Biochemist: How does a nanobody grip a patch where greasy strand residues lie beside lysine and arginine? It has to cover hydrocarbon without stranding charges away from water. The target is eukaryotic large ribosomal subunit protein uL14.

Target sequence: MAQKGKGVINGTKFRTTLGLPVGANINCADNSGAKSLCIVAVTRVRGRLNRLPSSGPGSMVLVTVKKGKPELKKKITIAIIIRQKKSWRRKDGNFVLFEDNAAVIANPKGDLKGSSIAGPVAKECADLWPKIAAIANSIL

Starting nanobody: QVQLQESGGGLVQPGGSLRLSCAASGSISSALLMGWYRQPPGKQREWVATIFFNGSTEYADSVKGRFAISRDNAKNTVYLQMNDLKPEDTAVYYCNADRRRSTSWGQGTQVTVSS

Computed backbone of the complex, before any changes:
């Protein structure tokens, strides 16, 4: 039976396969001026002690900007993962994957730096982040 | 869990300066980011400044150029130097630390900018 979760904002995250470890390069899908990001740390990790941190849709990560505006390339900033290529299983038993790995730039409260998001946003991310859900063109 | 305690708030005239401190009950060297938020009267808490584990900083547009966040890992303390204060900076200021598995908040310190 497929499960239709009503996600609690910034609360409960359904455990999925986390496909984006520290060191991963990902696209920036917003219009903030960043184009390519590298994950340098994962914050708010659950259930994994003393292991290499990984992230997935809805995770808040610390990134460096690899490609983009020069002023962005000097600093660590915060991003929220919206798509991952590595498939994961949803409660209904279906597997989901996206064509790329992507994130959007945010501040620690979850306010977005950009005003638009290119491409779809994973439902797991939209359930956790209302501001992302509000500007997403497609939630899959 | 690290406990956080803010201090240094008070009443100051426009154009004045204050330095807020956030003392932690344990080591802050493992925190991924620490920061300051503020809650103006009758408004929601808003982000002010962040310092990351590598020393990088980010600021809200409204305070950029006037405020400076810093930390002293030996004293387990994060600071917010607030210069050129304006009446709209009036708020309760909160310190925050995000560690890998936990988030900690202080109780807040009142800053009032009034002539």
């Amino acid at each position: 039976m497929a499960q239709k979760g009503k996600g609690v904002i910034n609360g409960t995250k359904f455990r999925t396969t986390l496909g984006l470890p520290v060191g991963a390069n990902i696209n920036c899908a917003d219009n903030s001026g960043a184009k390519s990001l590298c994950i340098v740390a994962v914050t708010r990790v659950r259930g994994r002690l003393n292991r290499l941190p990984s992230s997935g849709p809805g995770s808040m990560v610390l990134v460096t900007v690899k490609k983009g505006k020069p002023e962005l390339k000097k600093k660590i900033t915060i991003a929220i993962i919206i798509r991952q290529k590595k498939s994961w299983r949803r409660k209904d038993g279906n597997f989901v994957l996206f064509e790329d790995n992507a994130a959007v730039i945010a501040n620690p409260k979850g306010d977005l730096k950009g005003s638009s998001i290119a491409g779809p946003v994973a439902k797991e991310c939209a359930d956790l982040w209302p501001k992302i859900a509000a500007i997403a063109n497609s939630i899959l | 869990q690290v406990q956080l305690q803010e201090s240094g708030g008070g009443l100051v005239q426009p154009g004045g300066s204050l330095r807020l401190s956030c003392a932690a009950s344990g080591s802050i060297s493992s925190a991924l980011l620490m920061g300051w938020y503020r809650q103006p009267p009758g408004k929601q808490r808003e982000w002010v400044a962040t310092i990351f584990f590598n020393g990088s900083t980010e600021y809200a547009d409204s305070v950029k150029g006037r405020f400076a966040i810093s930390r002293d890992n030996a004293k387990n303390t994060v600071y917010l130097q607030m210069n050129d204060l304006k009446p709209e900076d009036t708020a309760v200021y909160y310190c925050n630390a995000d560690r890998r598995r936990s988030t900690s908040w202080g109780q807040g310190t009142q800053v009032t900018v009034s002539s």

Structural biologist: Every structure and binding effect here is computed, not measured. Numbering runs sequentially along each chain, not by an antibody scheme. Initially, binder F52 in CDR2 covers target L62, I76, T77 and I78, while CDR3 reaches target R44.

Biochemist: The first trial changes CDR2: N to Q at position 54, S to D at 56 and E to Q at 58. What happens?

Structural biologist: It ranks better and becomes the baseline. Binder Q54 keeps the contact with target I76, adds a hydrogen bond to its backbone and reaches K75. Binder D56 forms a salt bridge with that lysine, which serine only grazed. Binder Q58 gives up the hydrogen bond to target T77, and the pose shifts. Longer reach and complementary charge plausibly help, but no substitution is isolated.

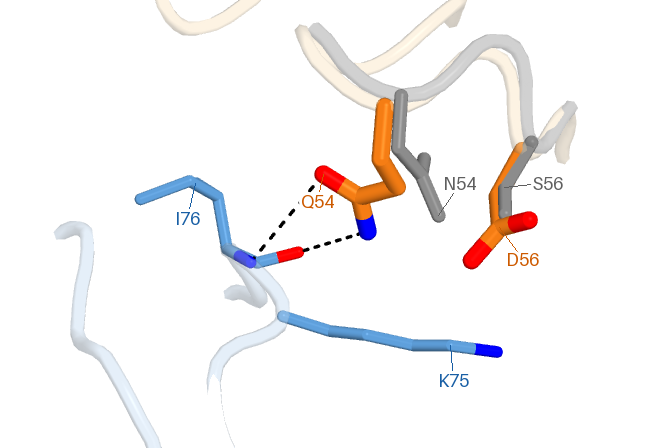
N to Q at 54 and S to D at 56 near target K75 and I76, with the old binder overlaid on the new pose; old side chains are gray, new ones orange and target residues blue. Each close-up shows one of several predicted models, with close polar atoms joined by dashes; the text counts only contacts that most of the models share.

Biochemist: Next, L to F at position 33 in CDR1, with R to H at 99 and R to Q at 100 in CDR3?

Structural biologist: Computed binding is essentially unchanged, so the baseline stays. Binder F33 adds target T43 and P108 to leucine's L62 and I78. Binder Q100 gains backbone hydrogen bonds with target R44 and V45, but H99 loses the one to target R51. As the pose shifts, binder Q54 also loses its bond to target I76, so gains and losses may cancel.

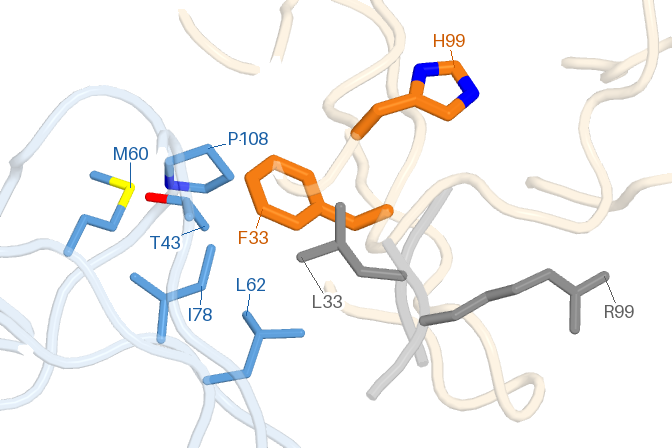
L to F at 33 and R to H at 99, with target T43, L62, I78 and P108.

Biochemist: What about F to I at position 53 alone?

Structural biologist: This is a better predicted binder, and it is carried forward. The phenylalanine only brushed target I76, whereas isoleucine settles against it. A compact, branched side chain probably fits this spot more easily than a ring.

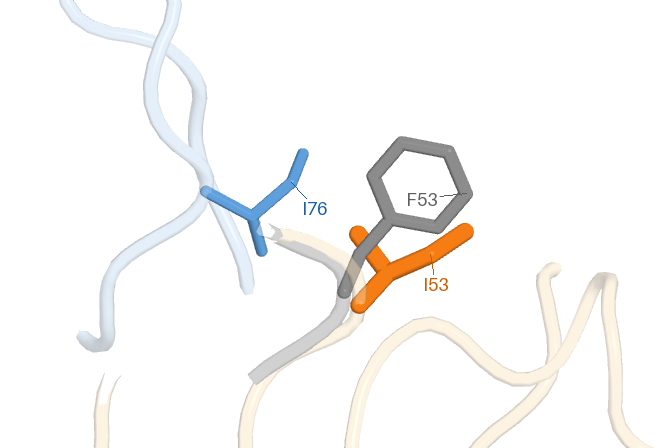
F to I at 53 beside target I76.

Biochemist: In CDR3, D to E at position 98, R to K at 101 and T to S at 103?

Structural biologist: Computed binding goes up, and all three join the baseline. The contacts don't explain why. Binder E98 skims target T43, R44 and L62 as aspartate did, while binder K101 and S103 lose their predecessors' hydrogen bonds to the backbone of target R51 and R44, respectively.

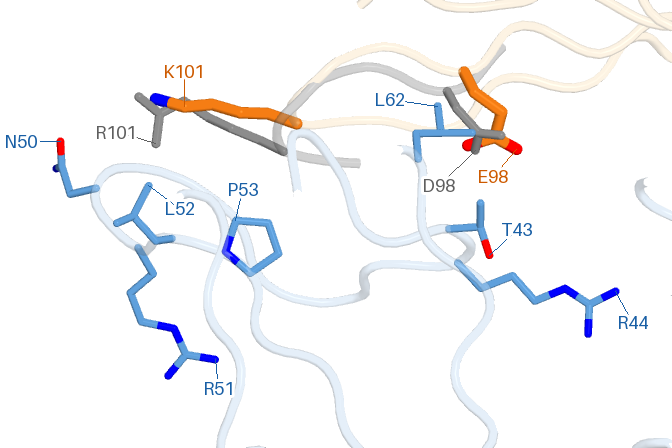
D to E at 98 and R to K at 101, with target T43, R44, R51 and L52.

Biochemist: And F to A at position 52?

Structural biologist: That is predicted to destabilize the complex severely and is not kept. The ring lay across target I76, T77 and I78; with alanine, the nanobody cannot be placed reliably. A methyl group presumably covers too little of that strand.

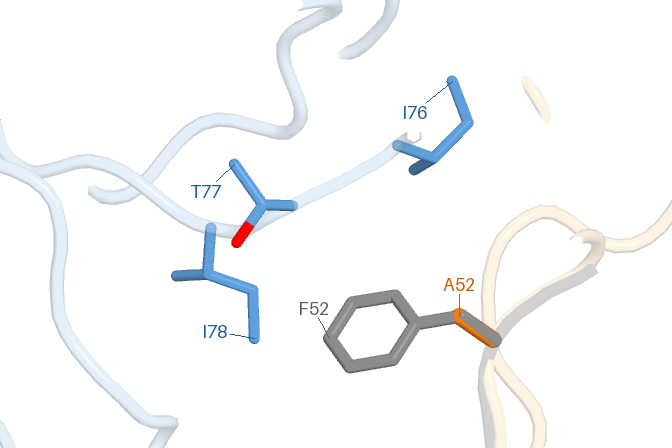
F to A at 52, overlaid on the earlier pose, with target I76, T77 and I78.

Biochemist: Suppose we take F to Y at position 52, Q to N at 54 and D to N at 56?

Structural biologist: The variant ranks far worse. Tyrosine touches the same target residues as phenylalanine, but in the shifted pose binder N54 lacks the bond to target I76, and neutral N56 lacks the salt bridge to K75. Those losses are likely culprits, though the added hydroxyl could also contribute.

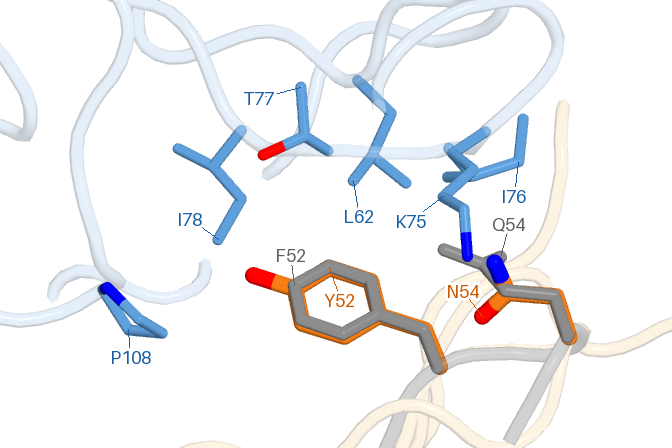
F to Y at 52 and Q to N at 54, with target K75, I76, T77 and I78.

Biochemist: How about L to V at position 33, F to M at 52 and Q to V at 58?

Structural biologist: Computed binding drops sharply, and the nanobody docks differently. Binder V33 leaves target L62 and I78 for P108, M52 leaves target I76 and T77 for T43 and P108, and V58 moves from target N107 to L62. Hydrophobic character alone seems insufficient to hold the arrangement.

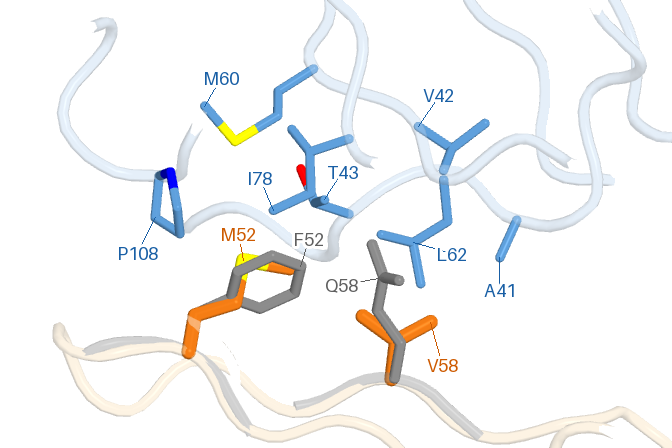
F to M at 52 and Q to V at 58 near target T43, L62, I78 and P108, with the old binder overlaid on the new pose.

Biochemist: What does Q to F at position 54 do?

Structural biologist: It makes a much poorer predicted binder. The ring still touches target I76, but loses K75 and has no amide to hydrogen-bond to the backbone. The pose shifts, and binder L32 loses target I76. This position appears to need polar chemistry as well as reach.

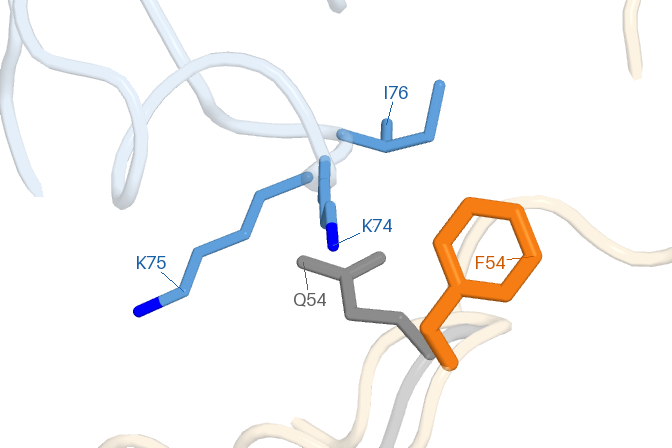
Q to F at 54, with target K74, K75 and I76.

Biochemist: In CDR1, L to Y at position 32?

Structural biologist: It ranks far worse. Tyrosine keeps leucine's contacts with target L62 and I76 and adds V40 and A41, so lost contact is not the explanation. Crowding or a poorly solvated hydroxyl is possible.

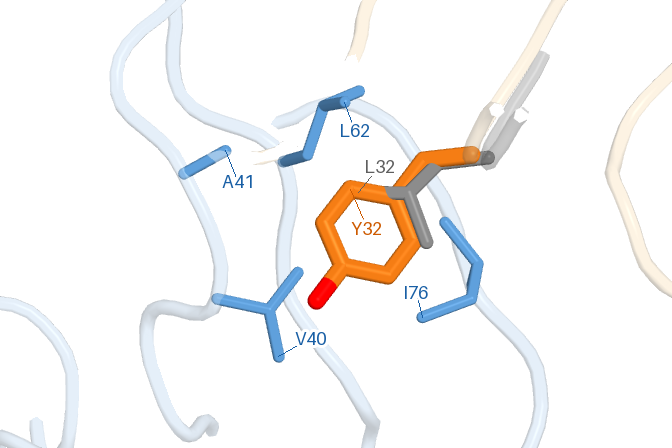
L to Y at 32, with target V40, A41, L62 and I76.

Biochemist: Then S to A at position 29, Q to D at 54 and Q to D at 58?

Structural biologist: Computed binding goes down. Binder position 29 makes no lasting contact either way. Binder D54 forms a salt bridge with target K75 but loses the backbone bond to I76, and D58 retreats from target N107. Framework W47 also loses target K109 as the pose shifts. The new charge pair apparently fails to compensate.

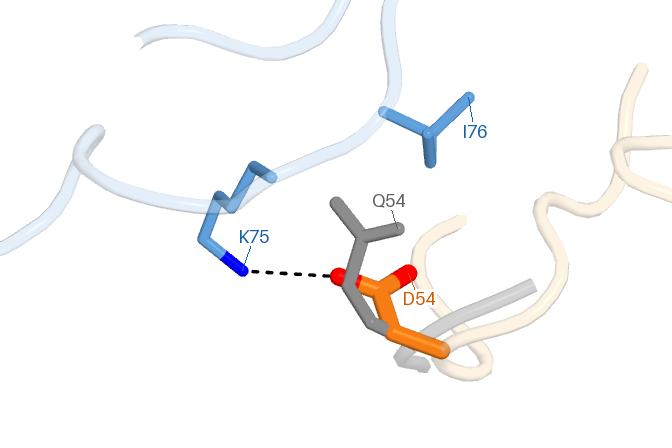
Q to D at 54, with target K75 and I76.

Biochemist: What of L to F at position 33, R to V at 100 and K to Q at 101?

Structural biologist: These are predicted to destabilize the complex greatly, and no trustworthy pose emerges. Binder L33 sat against target L62 and I78, while binder R100 and K101 had little or no contact. F33 was tolerated in an earlier combination, so the cause is unclear.

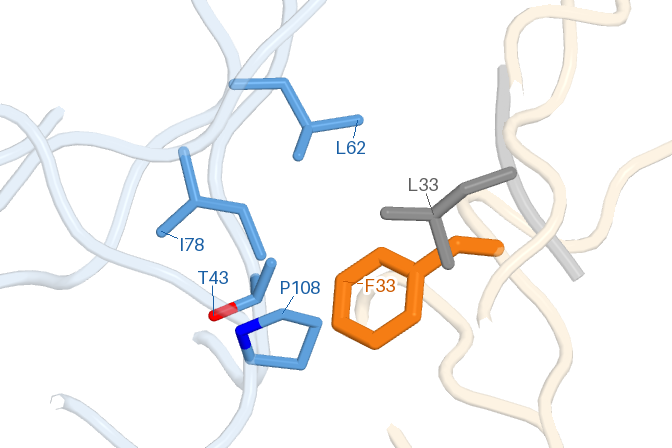
L to F at 33, with target T43, L62, I78 and P108.

Biochemist: Now Q to D at position 54, D to S at 56 and Q to D at 58?

Structural biologist: This is a poorer predicted binder. The salt bridge to target K75 passes from binder position 56 to 54, and S56 has no stable contact. Again the bond to target I76 disappears and the contact with target N107 fades. With or without D56, this pair of aspartates seems a poor replacement for the glutamines.

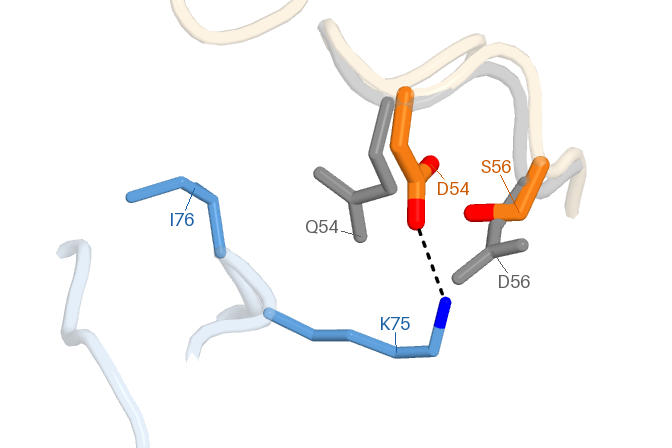
Q to D at 54 and D to S at 56, with target K75 and I76.

Biochemist: Consider L to W at position 32, F to I at 52 and Q to Y at 54.

Structural biologist: The design ranks far worse and binds in another modelled pose. All three positions leave target I76: binder W32 goes to target A106, N107 and K113, and binder I52 and Y54 to target P108. The altered shapes probably no longer match the strand.

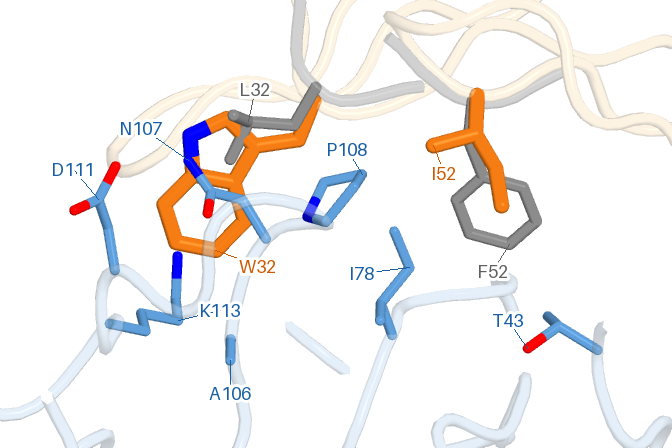
L to W at 32 and F to I at 52 near target I78, N107, P108 and K113, with the old binder overlaid on the new pose.

Biochemist: And L to P at position 32, F to L at 52 and I to V at 53?

Structural biologist: Computed binding falls steeply, with no dependable placement. All three original side chains touched target I76. Smaller ones may leave it poorly covered, and proline may distort CDR1.

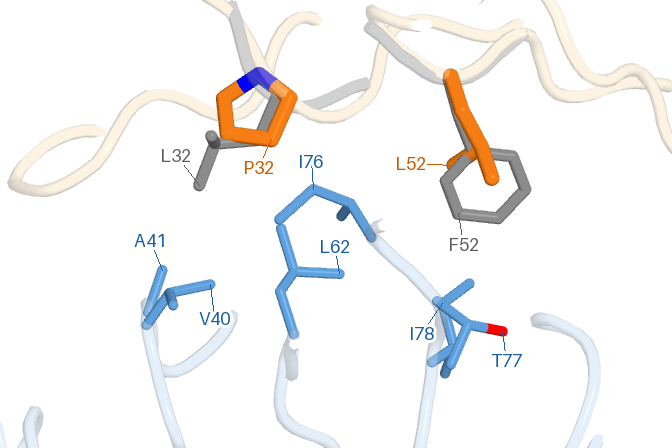
L to P at 32 and F to L at 52, overlaid on the earlier pose, with target L62, I76, T77 and I78.

Biochemist: What about E to H at position 98?

Structural biologist: It ranks worse, so the baseline stands. Histidine rests against target T43 and hydrogen-bonds to it, where glutamate made only glancing contact. Losing a negative charge near target R44 might outweigh that, but the contacts don't establish it.

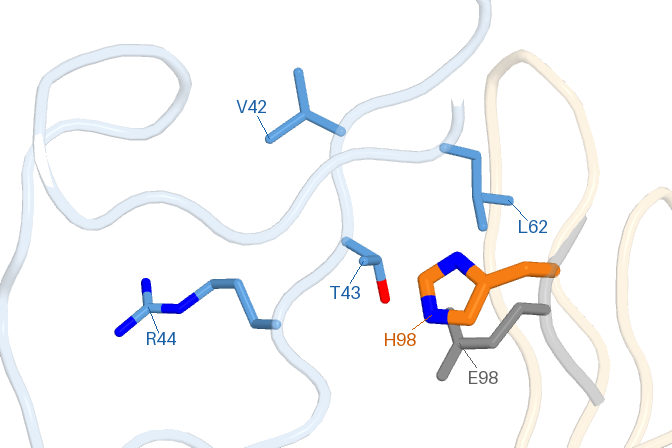
E to H at 98, with target T43, R44 and L62.

Biochemist: Which design comes out best overall?

Structural biologist: The one carrying Q54, D56, Q58, I53, E98, K101 and S103. It ranks far better than the start, with a confidently predicted interface.

Final sequence: QVQLQESGGGLVQPGGSLRLSCAASGSISSALLMGWYRQPPGKQREWVATIFIQGDTQYADSVKGRFAISRDNAKNTVYLQMNDLKPEDTAVYYCNAERRKSSSWGQGTQVTVSS

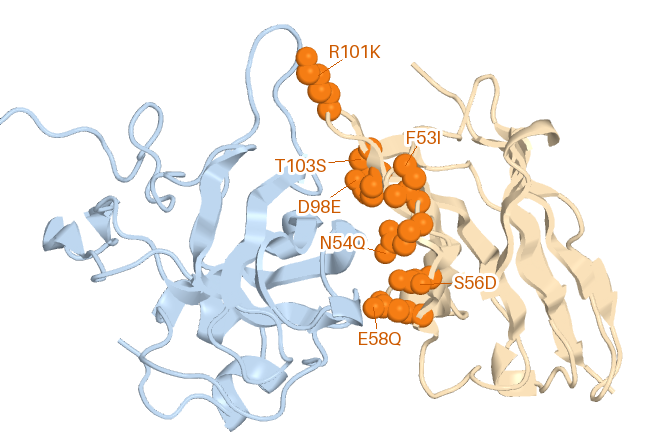
The final complex, target pale blue and binder pale orange, with side chains that differ from the start as orange spheres.

Biochemist: So what does this target want from a binder?

Structural biologist: The predictions favor close hydrophobic cover of target L62, I76 and I78, using binder F52, leucines at 32 and 33, and isoleucine at 53. Beside that, they favor binder Q54 reaching the backbone of target I76, D56 pairing with target K75, and W47 and Q58 against target N107. At binder position 98, glutamate is preferred to histidine. They argue against alanine at 52, tyrosine at 32, phenylalanine at 54, and aspartates at both 54 and 58. Extra contacts alone do not promise better predicted binding.